Engineer: The target is a CheW-like domain-containing protein from Chloroflexota, possibly just one domain of it: MPLDDRKAQHLLRLINRSYAGRQRSLVAVVLNAGCYSYRLIQGIIRPLHCLDPQVYDSSGQPPRPEADHLLIAPLGTDFSGVVYLADCTVASAGAVAAATKYELIEAVPVGLLPGGTHLRVPLRRLR

The starting binder is a nanobody, numbered sequentially rather than by an antibody scheme: QVQLVETGGGLVQPGGSLRLSCTASGFRLGEFYTYWVRQAPGKGLEWLSGINRGYGFKSYARSVKGRFTISRDNAKNTLYLQMNSLQPDDTAVYFCVKADLNVEQDTPKDYWGQGTQVTVSS

The two are predicted to dock like this:
Amino acid sequence: MPLDDRKAQHLLRLINRSYAGRQRSLVAVVLNAGCYSYRLIQGIIRPLHCLDPQVYDSSGQPPRPEADHLLIAPLGTDFSGVVYLADCTVASAGAVAAATKYELIEAVPVGLLPGGTHLRVPLRRLR
Amino acid sequence: QVQLVETGGGLVQPGGSLRLSCTASGFRLGEFYTYWVRQAPGKGLEWLSGINRGYGFKSYARSVKGRFTISRDNAKNTLYLQMNSLQPDDTAVYFCVKADLNVEQDTPKDYWGQGTQVTVSS
């Protein structure tokens, strides 16, 4: 039997409350027809640890070998045209130039609800 | 000498499909962000889809998500755009673009192909 709508809404509210308390800002760097733009996004970013269950996709697949960080982002986060993420809180060229940057490997909905509860985004730190 | 050559355009009926190819020379596709842009008659440039270097994170404009699929064959050094469910509004010249991402500058140096015409007409 699938989860009913009341149970699904309750679980989503609990999950969103847990994430909201742990999220912070990063900057998505977007290239659109020859121009950079910068977009604030929210998420939980941390180093990957072996055997961490949150880094596996819903089919049980492990993260790709070159991933060294994980971003957990809200389902509505827009990664269109994003070439990298910058670990800074100001959406500007100067802040991005000085920040640690990450290449996105994938962005996959995961979680127990249909359509998932969050995005799992394995990252590779750029040197 | 960096060069990008698009092929695969043509005339197709509404609802039809085409696969565009972009063959690159002078650089390896897997080392750079590459993307597709189109320009409809009398209109500006519209970014459609890009694929990042390395593992190739893919992203799509809302107008084509679900209908178009970007892919890359590193052995053939060729970028593809599979276009399904084509409509008359998809009529445009389609360009393949290589971005030379310099994180210290706001304006990357882009290299463009010559373009290939796609016409969707009943």

How does it sit?

Analyst: Every structure and change in binding here is a prediction, not a measurement. In the binder's CDR2, F57 lies against target F79, L104, E106 and A107, while R53 forms a salt bridge with target E103. CDR1's Y33 rests on target L31 and V83, a strand surface shared with CDR3's L101 and P108, which also reach target Y36.

Engineer: Does the N52I+F57Y variant retain less affinity than the start?

Analyst: Yes, it is predicted to retain less. Isoleucine cannot make binder N52's side-chain hydrogen bond to the target's V83 backbone, and tyrosine brings a hydroxyl to a largely nonpolar patch. Either could hurt, but the variant has no reliable placement to inspect.

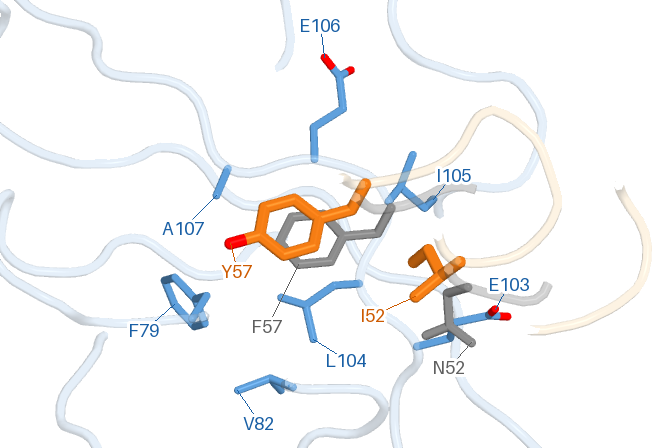
N52I+F57Y near target F79, E103 and L104, with old side chains gray, new ones orange and target residues blue. The close-ups each come from a single predicted structure, whose polar contacts are dashed; the text goes by what most predictions agree on, which may be fewer bonds.

Engineer: Would Y33I+D106L disrupt binding?

Analyst: No, modelled binding looks undisturbed. Binder D106 only grazes the target, whereas leucine meets target Y36, Y84, V96 and A97. Meanwhile, binder position 33 loses target L31, and binder N52 loses its hydrogen bond. These may cancel, and the starting design stays.

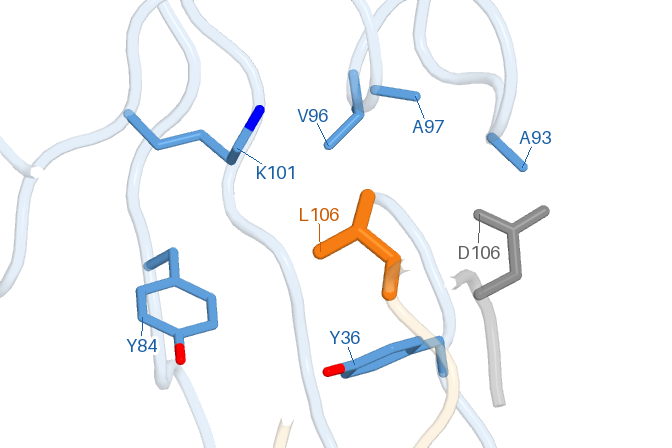
D106L beside target Y36, Y84 and V96, with the old binder overlaid on the new pose.

Engineer: Can you tell me whether Y33F+Y35L damages the interface?

Analyst: Yes, predicted binding suffers badly. Both swaps remove hydroxyls, and leucine cannot keep binder Y35's hydrogen bond to the target's G34 backbone. With the variant's position uncertain, that is only a possible cause.

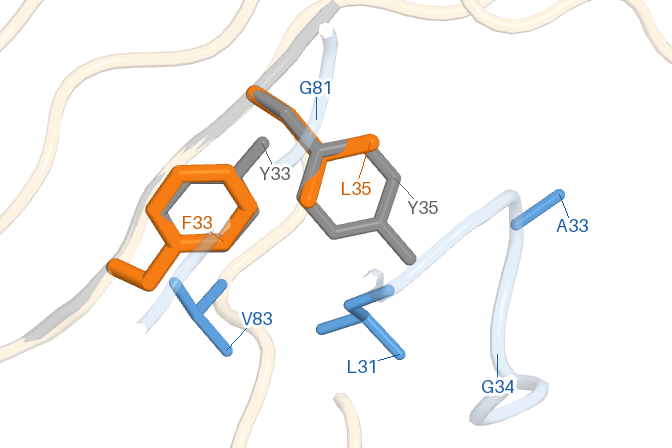
Y33F+Y35L overlaid on the earlier pose, near target L31, G34 and V83.

Engineer: Pick the word for F57T+A99G: stronger or weaker?

Analyst: Far weaker in the prediction, with no dependable binding arrangement. Threonine is probably too small to cover binder F57's patch. Binder A99 only brushes target L31, though glycine could also loosen CDR3.

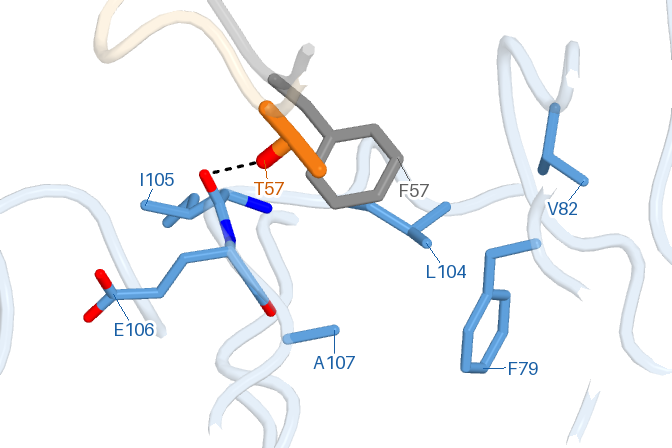
F57T beside target F79, L104 and E106.

Engineer: Does Y55L+P108F retain less affinity than the best design so far?

Analyst: Yes, much less is expected. Leucine forfeits binder Y55's hydrogen bond to target E66, and phenylalanine may crowd target L31 and Y36, where proline fits. The variant's contacts are too uncertain to check either idea.

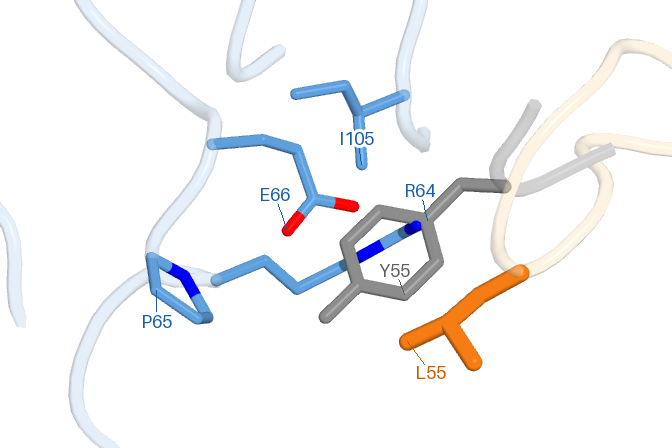
Y55L near target R64, E66 and I105.

Engineer: Would N102D+P108A disrupt binding?

Analyst: No, computed binding is about level. Binder position 102 makes no lasting contact either way. Alanine keeps target L31 but loses target Y36, perhaps offset by new hydrogen bonds from binder D106 to target Y84 and from binder T107's backbone to target Y36. Neither swap is kept.

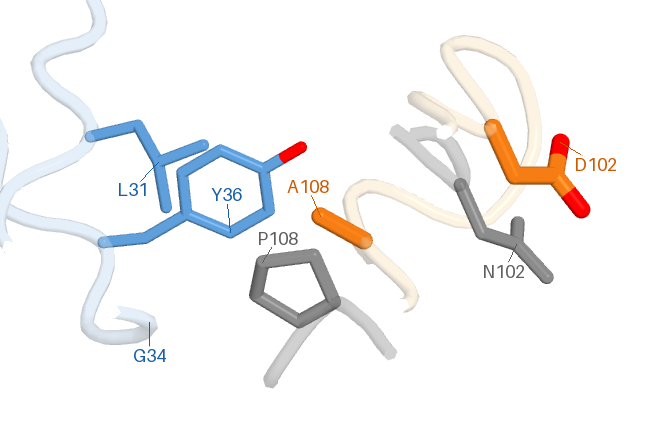
N102D+P108A with target L31, G34 and Y36.

Engineer: Does Y33F+R53Y damage the interface?

Analyst: Yes, binding is predicted to suffer greatly, and no clear pose emerges. Neutral tyrosine cannot replace binder R53's salt bridge to target E103. That seems the larger chemical loss, although Y33F may contribute.

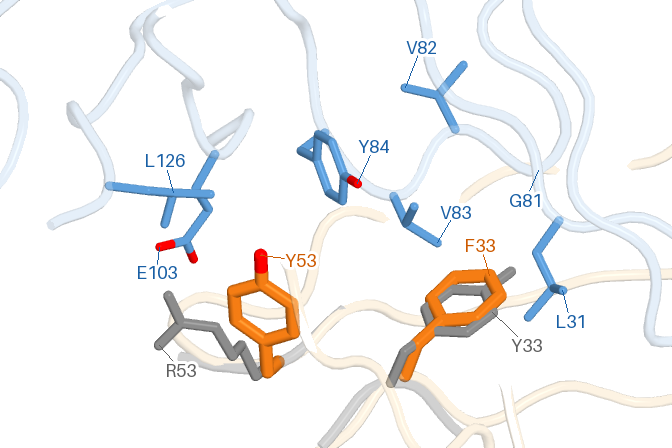
Y33F+R53Y near target L31, V83 and E103.

Engineer: Stronger or weaker for F57I+P108T?

Analyst: Much weaker, by prediction. Isoleucine is hydrophobic but lacks the flat ring lying against target F79 and L104, while threonine puts a polar group near target L31. Without a trustworthy pose, both remain suspects.

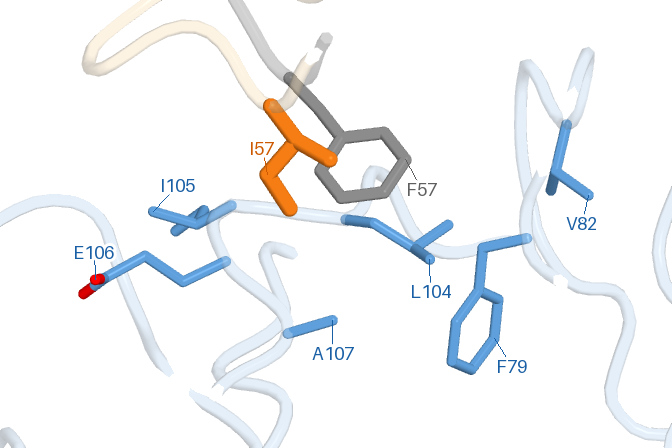
F57I beside target F79, L104 and A107.

Engineer: Does F57K+N102W retain less affinity?

Analyst: Yes, computed affinity falls sharply, and the binder's placement is unresolved. Lysine brings charge to the mostly nonpolar patch around target F79. Binder N102 has no stable contact to lose, though tryptophan's bulk could interfere.

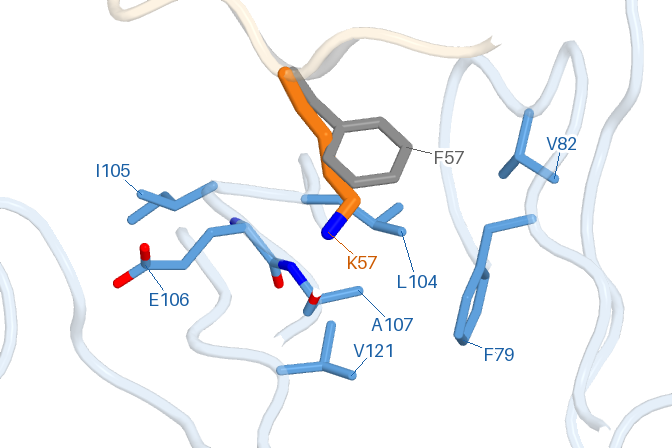
F57K overlaid on the earlier pose, near target F79, L104 and E106.

Engineer: Would D106H+P108V disrupt binding?

Analyst: No, it enhances predicted binding, and both swaps carry forward. Where aspartate skims the surface, histidine nestles between target strand residues Y36 and Y38 and helix residues A93, V96 and A97, hydrogen bonding to target Y38 and Y84. A polar ring plausibly suits this tyrosine-lined site. Valine keeps proline's contacts and adds target G34, and binder T107's backbone bonds to target Y36. Together these apparently outweigh lost contacts with target I105 and S80.

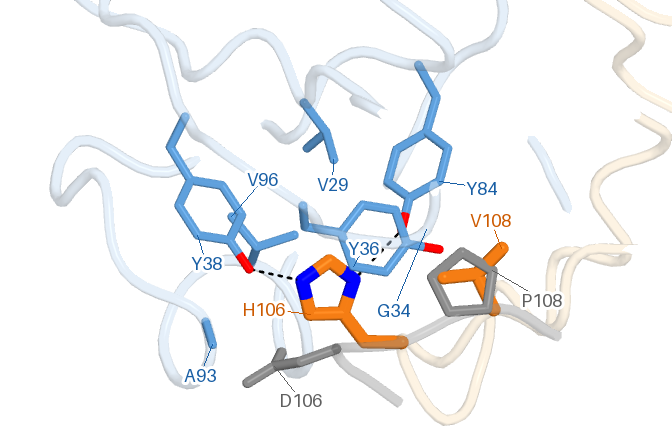
D106H+P108V near target Y36, Y38 and Y84, with the old binder overlaid on the new pose.

Engineer: Can you tell whether Y33S+V103I damages that new interface?

Analyst: Binding is expected to hold, and neither swap is adopted. Serine gives up most of binder Y33's packing, but binder Y35 picks up target L31, possibly compensating. Isoleucine keeps valine's contacts with target Y84 and K101 while losing target L126.

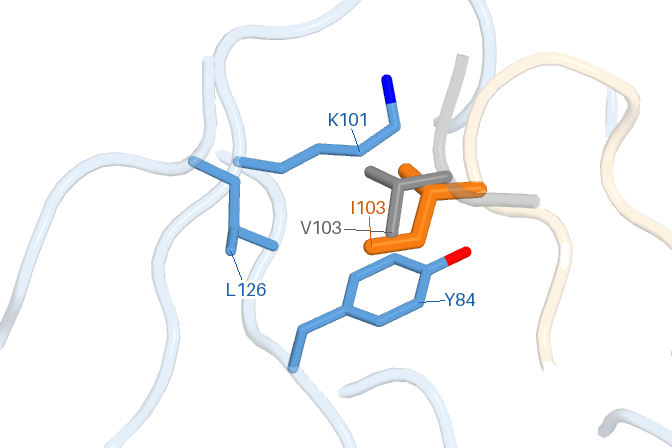
V103I beside target Y84, K101 and L126.

Engineer: Stronger or weaker for L101I+V108P?

Analyst: Weaker, as modelled. Isoleucine adds target L31 to leucine's contacts with target Y36 and V83. However, proline loses target G34, binder T107 loses its backbone bond, and binder V103 leaves target L126. Proline's rigidity may alter how the loop lies.

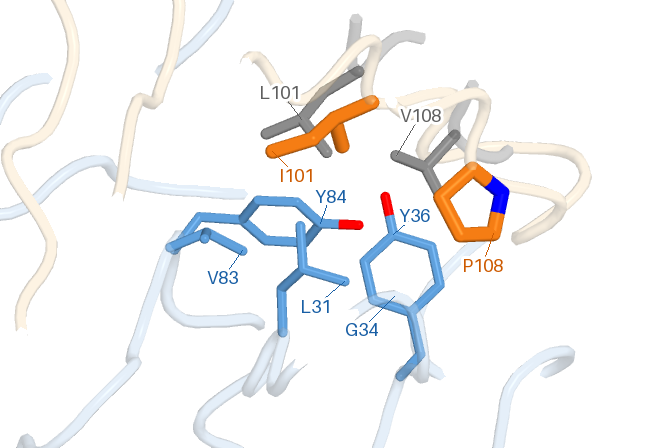
L101I+V108P near target L31, G34 and Y36.

Engineer: Does N52I+F57L retain less affinity than the best design so far?

Analyst: Yes, less is predicted. Binder position 52 trades its bond to the target's V83 backbone for contact with target E103. Leucine keeps target L104 and E106 but misses F79, I105 and A107, suggesting it underfills the ring's site.

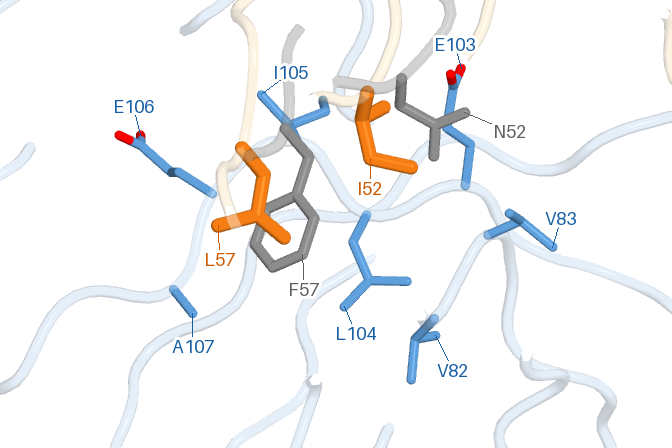
N52I+F57L near target V83, E103 and L104.

Engineer: Would Y33F+L101T disrupt binding?

Analyst: Yes, modelled binding weakens. Phenylalanine preserves tyrosine's contacts with target L31 and V83. Threonine, smaller and more polar than leucine, loses target V83 and scarcely reaches target Y36, making it the likelier cause.

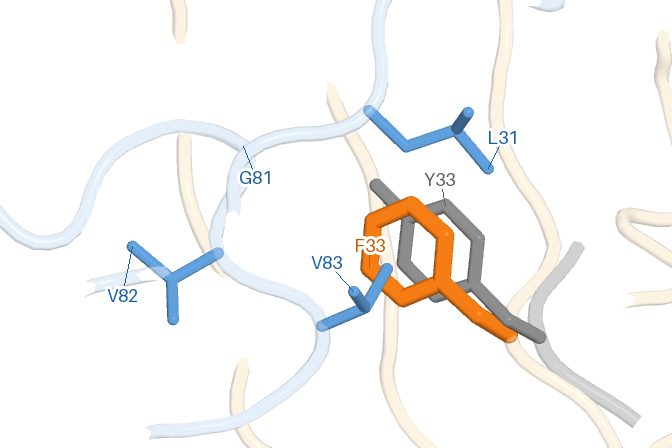
Y33F beside target L31 and V83.

Engineer: Does G56D+H106Y damage the interface?

Analyst: Yes, predicted binding suffers severely, with no credible docked arrangement. Tyrosine may be too long to reproduce histidine's bonds to target Y38 and Y84. Binder G56 sits lightly by target R64, where aspartate's charge might suit, but the loop may need glycine's flexibility.

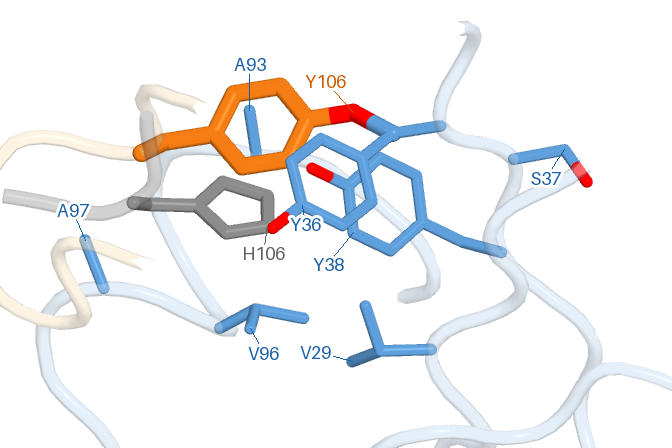
H106Y among target Y36, Y38 and V96.

Engineer: Pick the word for L101I+D110E: stronger or weaker?

Analyst: Stronger in the prediction, so both swaps join the best design so far. Glutamate keeps aspartate's hydrogen bond to the target's G34 backbone and, being longer, also lies against target A33 and G34. Isoleucine exchanges target Y36 for L31 while holding V83. Since L101I also appears in a losing variant, D110E may matter more, but neither is isolated.

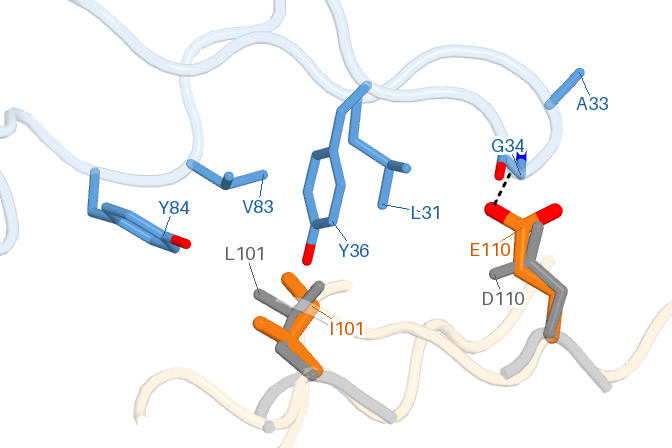
L101I+D110E near target L31, A33, G34 and V83.

Engineer: Does G30R+V108P retain less affinity than that?

Analyst: Yes, it is expected to retain less. Binder position 30 has no persistent contact before or after. Proline again loses target G34, while binder I101 loses target L31 and binder H106 loses target Y36, despite gains outside CDR3. Two losing variants now point toward valine fitting better.

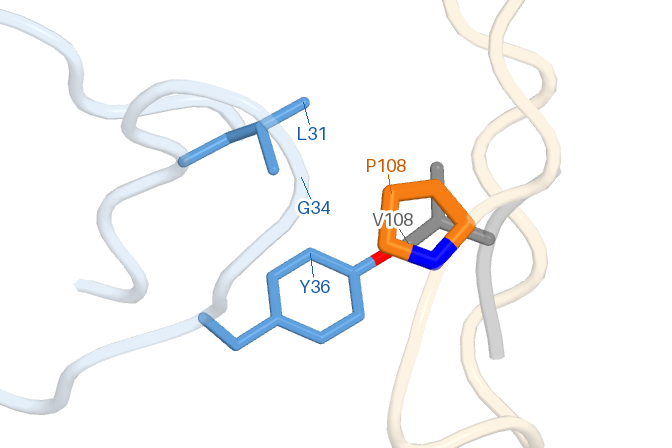
V108P beside target L31, G34 and Y36.

Engineer: Would R53K+I101W disrupt binding?

Analyst: Yes, computed binding drops. Lysine keeps the charge but loses the salt bridge to target E103, perhaps lacking arginine's reach. Tryptophan exchanges target L31 for Y84, and its bulk may explain why neighbouring CDR3 residues lose target L126 and V96.

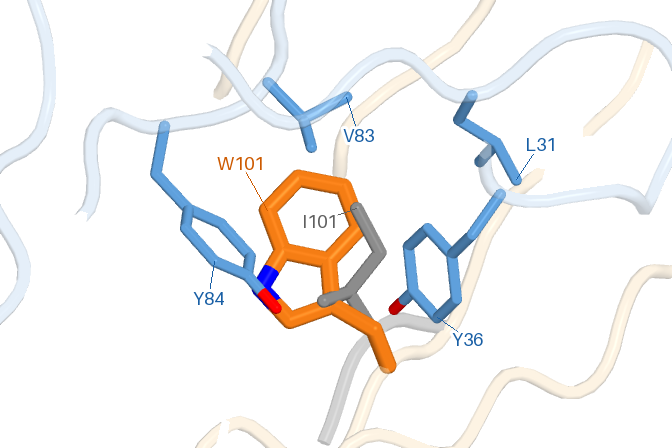
I101W near target L31, V83 and Y84.

Engineer: Which design is best overall?

Analyst: L101I+D106H+P108V+D110E, predicted to bind far better than the start, with moderate confidence in its interface: QVQLVETGGGLVQPGGSLRLSCTASGFRLGEFYTYWVRQAPGKGLEWLSGINRGYGFKSYARSVKGRFTISRDNAKNTLYLQMNSLQPDDTAVYFCVKADINVEQHTVKEYWGQGTQVTVSS

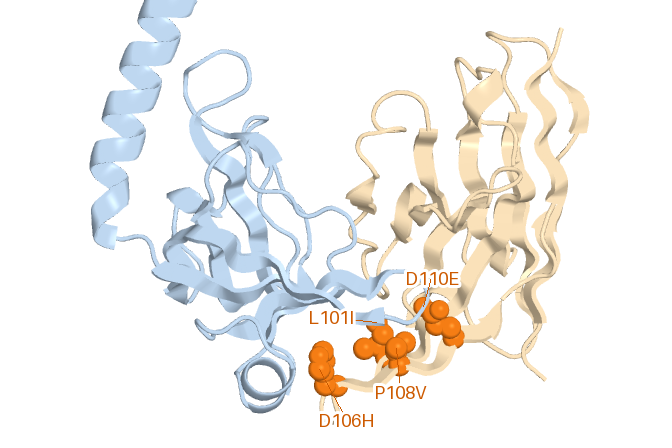
The final complex, target pale blue and binder pale orange, with side chains that differ from the start as orange spheres.

Engineer: What does this target want from a binder?

Analyst: The predictions favor a closely fitted CDR3: histidine at 106 to bond with target Y38 and Y84, valine at 108 and a medium-sized hydrophobic residue at 101 around target L31, and glutamate at 110 against target A33 and G34. In CDR2, they favor phenylalanine at 57 over target F79 and L104, arginine at 53 for target E103, and asparagine at 52 for the target backbone. Binder positions 33 and 103 look more forgiving.

They disfavor replacing binder F57, returning proline to 108 in the revised loop, or putting threonine or tryptophan at 101. Variants altering binder Y35, Y55 or G56 also fare poorly. Because all the swaps come in pairs, each single-position preference remains an inference.